A surface that mixes charged side chains with hydrophobic ones poses an awkward chemical problem. A binder has to cover the greasy parts without stranding a charge away from water, and it has to repay the hydrogen bonds it displaces. The site here, built from helix and strands on a NifU family protein of Fusobacterium necrophorum, was such a surface, and the binder was a nanobody of 121 residues. All the structures and outcomes that follow were computed predictions, and none was measured in an experiment.

The target sequence was: MEKIQEYISTKIEPSLRDHGGSLEIVSYDKVKQELQLRLLGQCCSCPHSIDTVENFIKKGLQENFPMLRCISVTTGVSNELLEIAKRMLRREE

The nanobody started as: EVQLVESGGGLVQAGGFLRLSCELRGSDVSKYVTAWFRQAPGKEREFVAGMSRGTSYSEFVKGRFTISRDNAKSTVYLQMSSLKPEDTAIYFCARTSGLVRARQEEFYDYWGRGTQVTVSS

Predicted structure:
């Protein structure tokens, strides 16, 4: 548990920070060895980049924590970014 | 020797407002993840809001609660509005040594003693 958070903090989060993104641990199920993460920030706003970032995250975690049976990465859109998108859609219409 | 001191709890009527404070002594609040959790009687402690470079909220409080911080005072706040009786709980401030927000309490190494929030109908 602490080793997963330490790995994300030292090996993954700095790269995300450089691109305006961040990661949160939604849940870790020790019995099932399932890890659920959420990707937030600017990384979420570019669909092309999301696939690349997800693969980077999953590959690094699987190589360093081979006991993990499932790693899921979902995207979250901040309320601020969501409101900007809504304004853009209203302008188009 | 990191110490977290919560304050600001109390009794409030439904629809009311409260602001909780968590002073982080012996810690640089700008360099660590701080979160608020809550525990209602007979229930497990649950995530409320977390702050690092960004913020996260539980779906049950989103839009009603705001987490913020004041780096000069080493203090993290939880501004609670539109309070409901379901928000009644002991509210805990917590900090992890990592840079990654987490929603499970097991990732937090430092905890305050809690402050009671009671919302009457």
């Amino acid at each position: 548990m602490e080793k997963i958070q330490e790995y994300i903090s030292t090996k993954i989060e700095p790269s995300l920070r450089d691109h305006g993104g961040s990661l949160e641990i939604v849940s870790y199920d020790k019995v099932k060895q399932e890890l659920q993460l959420r990707l937030l920030g600017q990384c979420c706003s570019c669909p092309h980049s999301i696939d690349t970032v997800e693969n980077f995250i999953k590959k690094g975690l699987q190589e360093n924590f081979p006991m993990l049976r499932c790693i899921s990465v979902t995207t979250g859109v901040s309320n601020e970014l969501l409101e900007i998108a809504k304004r853009m859609l209203r302008r188009e219409e | 020797e990191v110490q977290l001191v919560e304050s600001g709890g109390g009794l409030v009527q439904a629809g009311g407002f409260l602001r909780l404070s968590c002073e982080l002594r012996g810690s640089d609040v700008s360099k660590y993840v701080t979160a608020w959790f809550r525990q209602a009687p007979g229930k497990e402690r649950e995530f409320v809001a977390g702050m690092s470079r960004g913020t996260s909220y539980s779906e049950f409080v989103k839009g009603r609660f705001t987490i913020s911080r004041d780096n000069a005072k080493s203090t993290v706040y939880l501004q609670m509005s539109s309070l409901k009786p379901e928000d009644t709980a002991i509210y805990f401030c917590a900090r992890t040594s990592g840079l990654v927000r987490a929603r499970q309490e097991e990732f937090y190494d430092y905890w305050g003693r809690g402050t009671q929030v009671t919302v009457s109908s």

Numbering ran sequentially along each chain, with no antibody scheme. Each variant was made from the best design so far, the reference, and compared with it.

We began with S56R in the binder's CDR2. The starting design had no reliable placement on the target, so the serine had no contacts to assign. The replacement went down as a predicted regression from the reference. The variant could not be placed either, which left the loss unexplained.

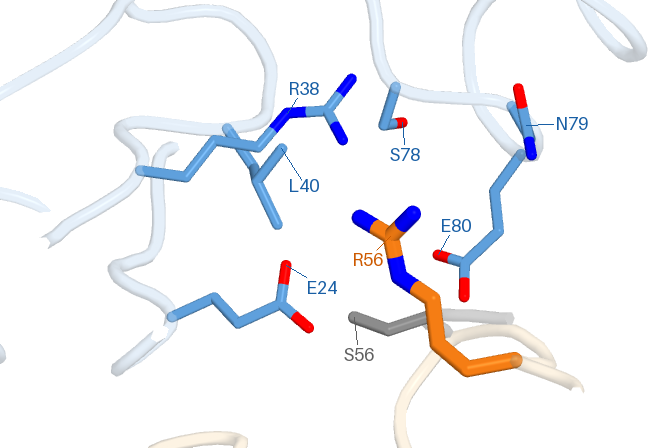
The S56R replacement, with the old side chain in gray, the new one in orange, and target residues including E24, R38 and L40 in blue. Here and below, any dashes link polar atoms that lie close in one sampled model; the text follows the consensus of the predictions, so the two can differ.

A102Y put a large aromatic ring into CDR3, in place of an alanine whose partners were likewise unknown. Predicted binding after this replacement was worse than that of the reference. Again no dependable complex emerged to tell us why.

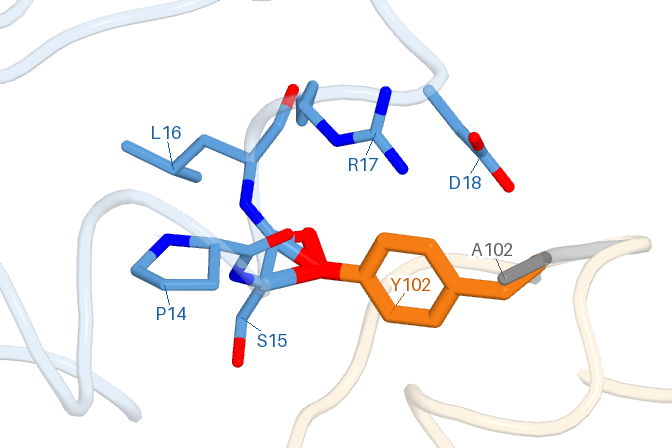
A102Y near target residues P14 through D18, with the old binder laid onto the new pose.

The next variant paired R53Y in CDR2 with L99R in CDR3, where neither old residue had an assignable contact. The computed verdict was improved binding, and this variant became the reference. There was now a definite pose. Binder Y53 hydrogen-bonded to target E13 and the backbone of G21, and lay against E13, R17 and S22, while binder R99 only grazed target Q5, S9 and E13. The tyrosine may have supplied a foothold, and the arginine may have suited the nearby acid, but they arrived together and neither could claim the credit.

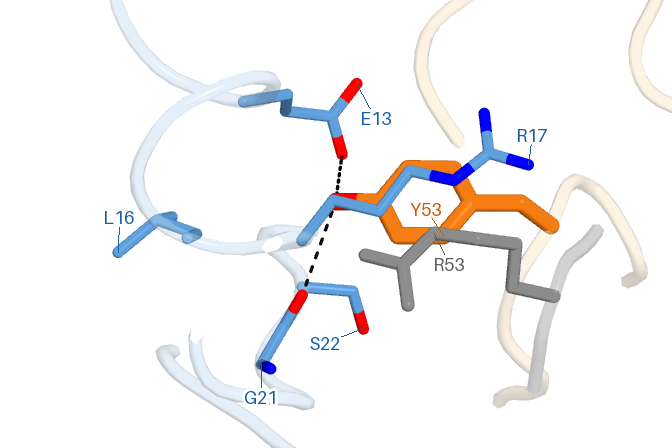
R53Y among target residues E13, L16, R17, G21 and S22.

S56D changed a binder serine that, in this pose, hydrogen-bonded to target E24. When evaluated, the replacement hurt predicted binding, and the placement became uncertain. A hydroxyl can donate a hydrogen bond to glutamate, whereas aspartate probably set one negative charge against another.

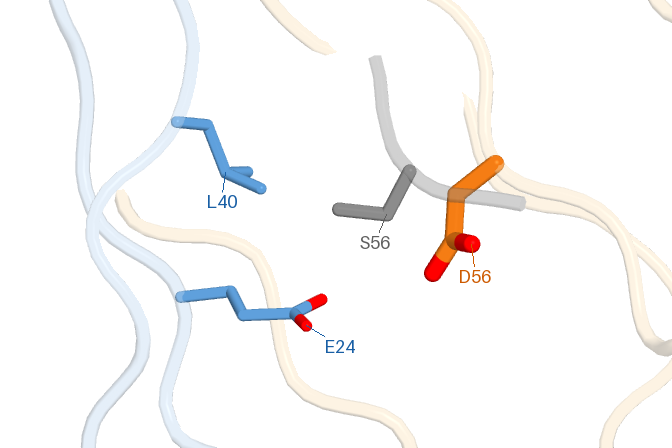
S56D beside target residues E24 and L40.

R99I and A102K came together in CDR3, where the arginine had brushed target Q5, S9 and E13 and the alanine had just reached I25. The modelled interaction lost a great deal of strength against the reference, and no trustworthy pose remained. Removing a charge near the target helix or crowding a lysine against the strand could each have been responsible.

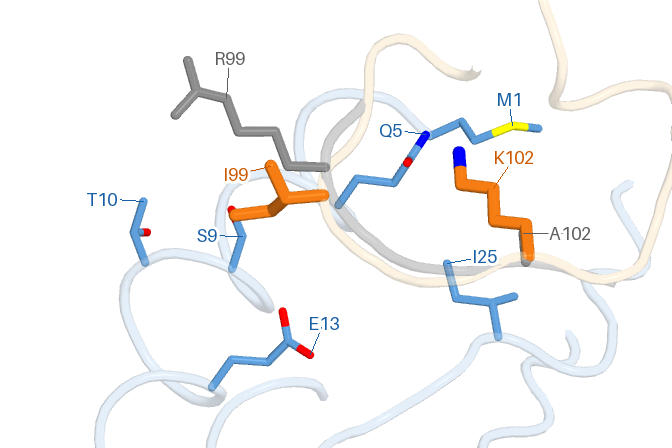
R99I and A102K with target residues including Q5, S9, E13 and I25, the variant laid onto the earlier design's pose.

G98Y gave a side chain to a CDR3 glycine that lightly touched target Q5. By the model's reckoning, this variant was a weaker binder than the reference. It had no settled position on the target. Glycine allows backbone shapes that other residues resist, so the loop may have needed its flexibility or its small size.

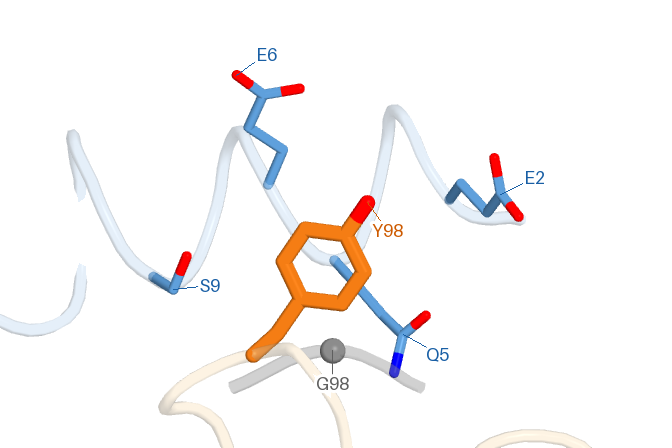
G98Y near target residues E2, Q5, E6 and S9.

S97M and V100I enlarged two CDR3 residues. The serine had skimmed target Q5, and the valine had nestled against Q5, I8, S9 and I25. The pair registered as a predicted step back from the reference. Binder M97 made only glancing contact with target M1, E2 and Q5, while I100 rested on I8, E13 and I25. The added bulk seemed to buy little packing, though the cost could not be pinned on either replacement.

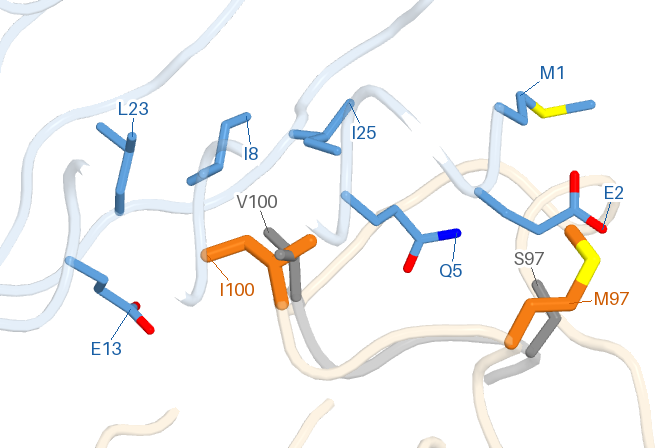
V100I and S97M with target residues including M1, Q5, I8, E13 and I25.

Y53E replaced the binder tyrosine that bonded to target E13 and the G21 backbone and leaned on R17 and S22. Binding afterward was expected to be worse than the reference's, and the complex was no longer well defined. A glutamate might have paired with target R17, but repulsion from E13 plausibly mattered more.

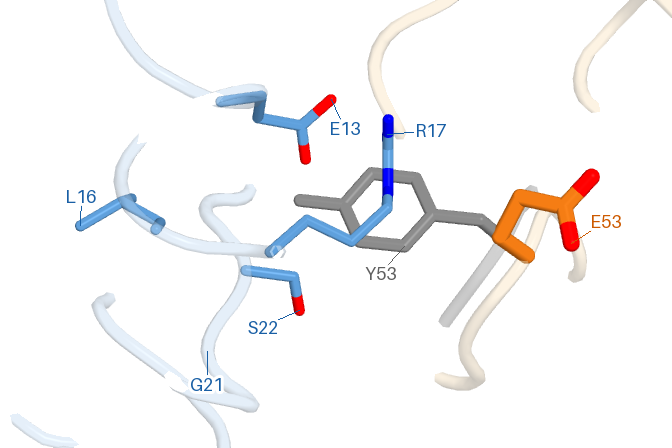
Y53E among target residues E13, L16, R17, G21 and S22.

Q104N shortened a CDR3 glutamine that lay against target S27 and hydrogen-bonded to the backbone of Y28. The model's verdict was reduced binding. The asparagine scarcely reached target V26, and binder F107 also lost its packing against target Y28. The amide was the same but one methylene closer to the backbone, which suggested that reach mattered here.

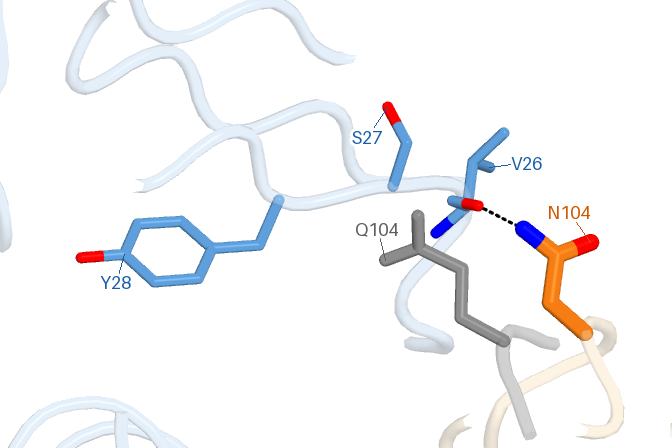
Q104N alongside target residues V26, S27 and Y28.

R99W exchanged the binder arginine, with its faint contacts to target Q5, S9 and E13, for a broad, uncharged ring. On evaluation, it hurt predicted binding badly, leaving no credible pose. Such light contacts hardly explained so large a loss. Since the designs with leucine or isoleucine here also lacked a pose, the position may have preferred a flexible, positive side chain to a hydrophobic one.

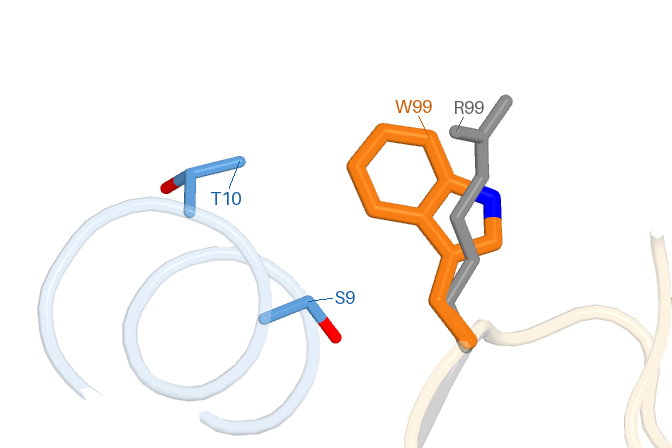
R99W next to target residues S9 and T10.

Q104P returned to the glutamine that met target S27 and the Y28 backbone. This variant's computed interaction was far weaker than the reference's, and it could not be placed with confidence. Proline lacks the side-chain amide and also restricts the backbone, so it may have both removed a hydrogen bond and bent CDR3.

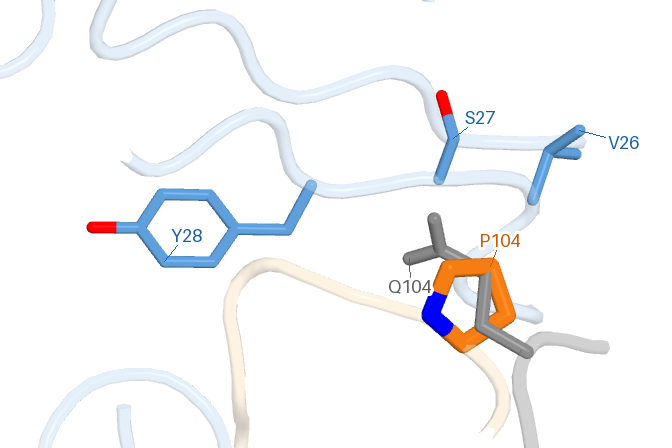
Q104P with target residues V26, S27 and Y28, the variant laid onto the earlier design's pose.

A102M lengthened the binder alanine that had only slight contact with target I25. The model reckoned this a much weaker binder than the reference and found no reliable pose. Tyrosine, lysine and methionine had now all appeared here in losing variants, although lysine came with a second replacement. The simplest inference was that the position had little room.

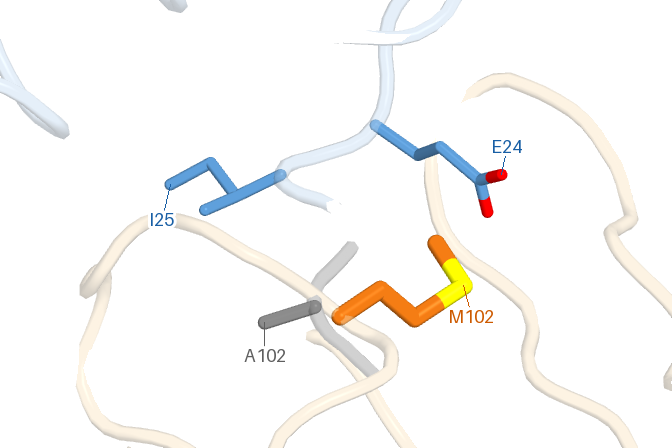
A102M with target residues E24 and I25, the variant laid onto the earlier design's pose.

R101I altered a CDR3 arginine that hydrogen-bonded to target S22 and paired, backbone to backbone, with I25. The result was a predicted improvement, and it was carried forward. Binder I101 kept the backbone bond and packed against target E24. Nearby, binder R99 gained a backbone hydrogen bond to target S9, though it also drew close to the like charge of R17. Binder V100 traded its packing on target Q5 and S9 for E13. Isoleucine favors an extended backbone, so it may have steadied the loop along the target strand.

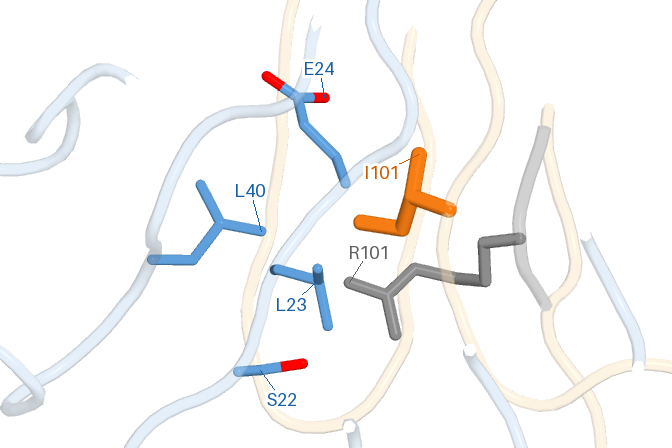
R101I beside target residues S22, L23, E24 and L40.

Y53S was then combined with G98Y. In this reference the tyrosine rested on target R17, and the glycine brushed Q5 and S9. Modelled binding after the pair was worse than that of the reference. Binder S53 still met target R17, binder Y98 lay across target Q5, E6 and S9, and V100 regained target S9. These added contacts did not explain the loss, though the earlier G98Y result cast suspicion on that replacement.

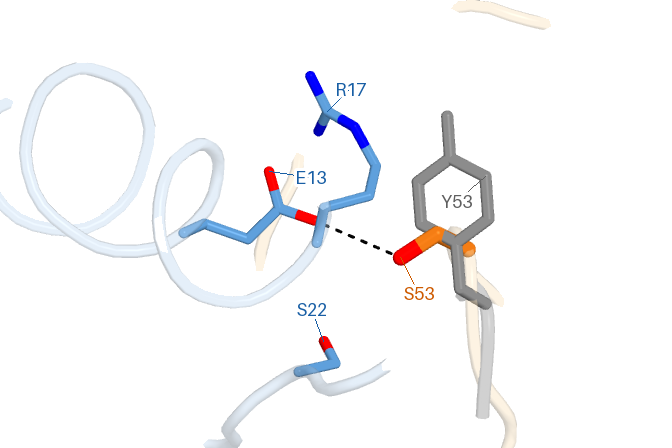
Y53S near target residues E13, R17 and S22.

G54L added a hydrophobic side chain at a CDR2 glycine that had no consistent contact with the target. The predicted verdict was improved binding, and the variant became the reference. The leucine settled against target G21 and L40. It probably covered nonpolar surface that glycine had left open, with the target's own glycine allowing a close approach.

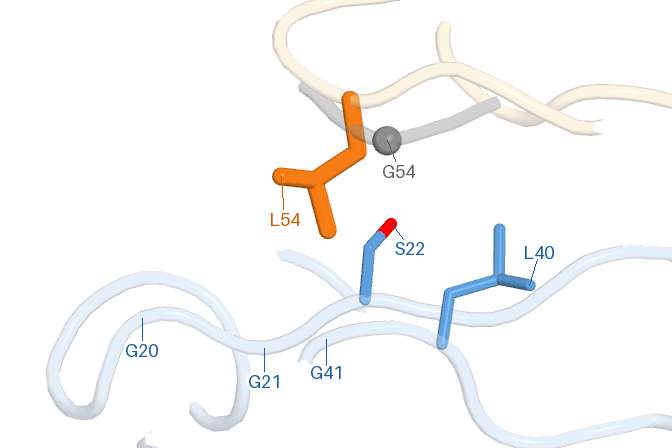
G54L among target residues G20, G21, S22, L40 and G41.

Y53R restored the starting residue, in place of a tyrosine that now lay on target R17 and bonded to the G21 backbone. In the calculation, it neither helped nor hurt binding appreciably, so the tyrosine stayed. Arginine kept both contacts and formed a salt bridge with target E13, but its charge sat close to R17. Attraction and repulsion may have roughly cancelled, and an aromatic ring was apparently not essential in this background.

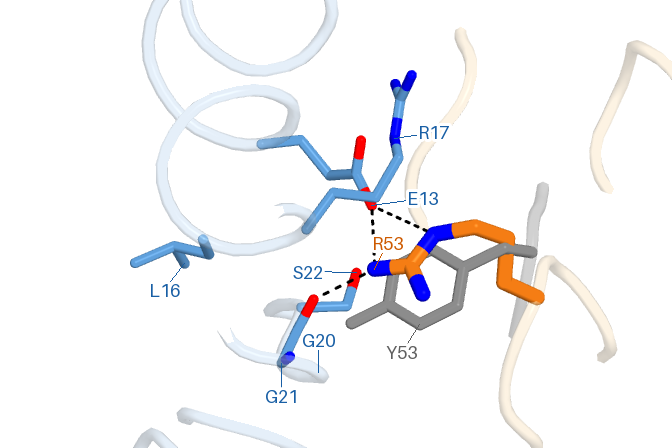
Y53R with target residues including E13, R17, G21 and S22.

T96N changed a threonine near the start of CDR3 that just touched target Q5. The modelled interaction kept about the strength of the reference, which stayed as it was. Asparagine made the same marginal contact, so its amide seemed to find nothing new.

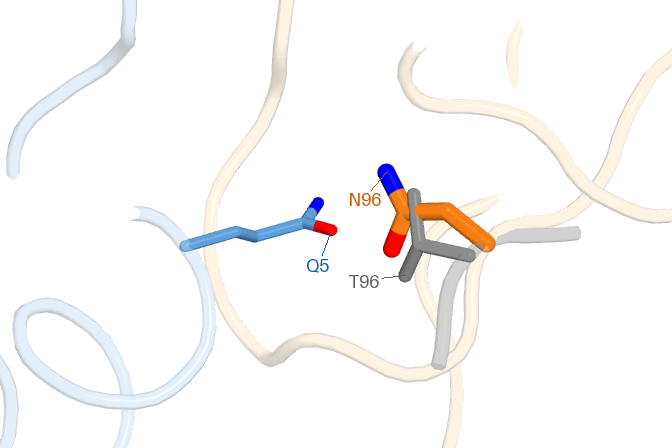
T96N beside target residue Q5.

T96S removed a methyl group from that same threonine, at the fringe of target Q5. As the model saw it, this variant was a stronger binder than the reference, and it took over that role. Binder S96 hydrogen-bonded to Q5. Without the methyl, the hydroxyl may have been free to take up a geometry that neither threonine nor asparagine offered.

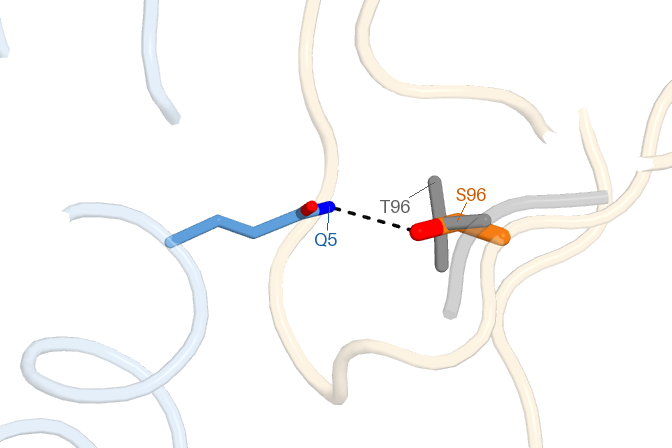
T96S beside target residue Q5.

G98Y was tried alone on this reference, where the glycine grazed target M1, Q5 and S9. It came out as a predicted regression. The tyrosine packed against target Q5, E6 and S9, and binder V100 picked up S9, but binder R99 lost its backbone hydrogen bond to that serine. Tyrosine had now featured in losses on three backgrounds, plausibly because it disturbed the loop at a cost that extra packing could not repay.

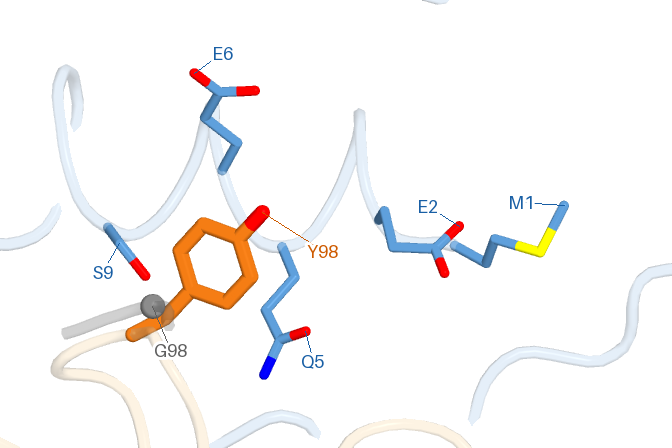
G98Y with target residues M1, E2, Q5, E6 and S9.

The best design overall therefore carried R53Y, G54L, T96S, L99R and R101I. It was predicted to bind far better than the start, and its interface was modelled with confidence.

Its sequence was: EVQLVESGGGLVQAGGFLRLSCELRGSDVSKYVTAWFRQAPGKEREFVAGMSYLTSYSEFVKGRFTISRDNAKSTVYLQMSSLKPEDTAIYFCARSSGRVIARQEEFYDYWGRGTQVTVSS

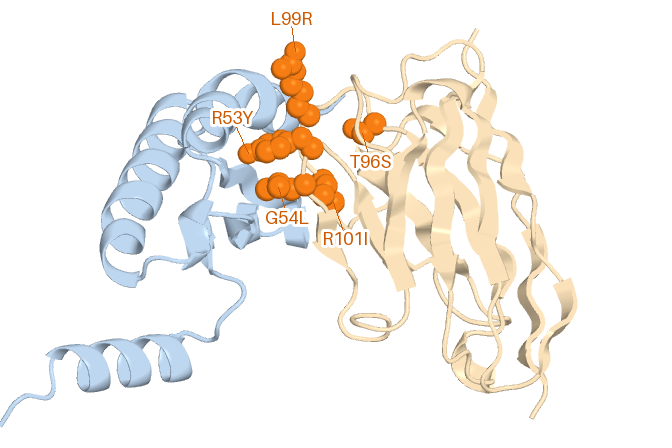
The whole final complex, with the target in pale blue, the binder in pale orange, and the side chains that differ from the start as orange spheres.

So what did this target want? The predictions favored a CDR3 running along the target strand, with binder I101 and R103 both making backbone hydrogen bonds to target I25, and with a branched hydrophobic residue preferred to arginine at 101. Binder V100 covered target I8, E13 and I25, and Q104 had the length to reach the backbone of target Y28. Binder R103 formed a salt bridge with target E24, despite nearby R38, and binder F107 lay against target E2, Q5, I25 and Y28. Neither R103 nor F107 was varied, so their importance was inferred from contacts alone.

Around that core, the predictions favored small hydroxyl side chains at binder positions 56 and 96, for target E24 and Q5 respectively, along with leucine at 54 against target L40 and arginine at 99. Position 53 accepted tyrosine or arginine, both long enough to reach the backbone of target G21. They disfavored acids at binder positions 53 and 56, a bulky hydrophobe at 99, large residues in place of G98 or A102, and a shorter or rigid residue at 104. Light contact was a poor guide to free space, since some of the largest predicted losses came from replacing residues that hardly met the target at all.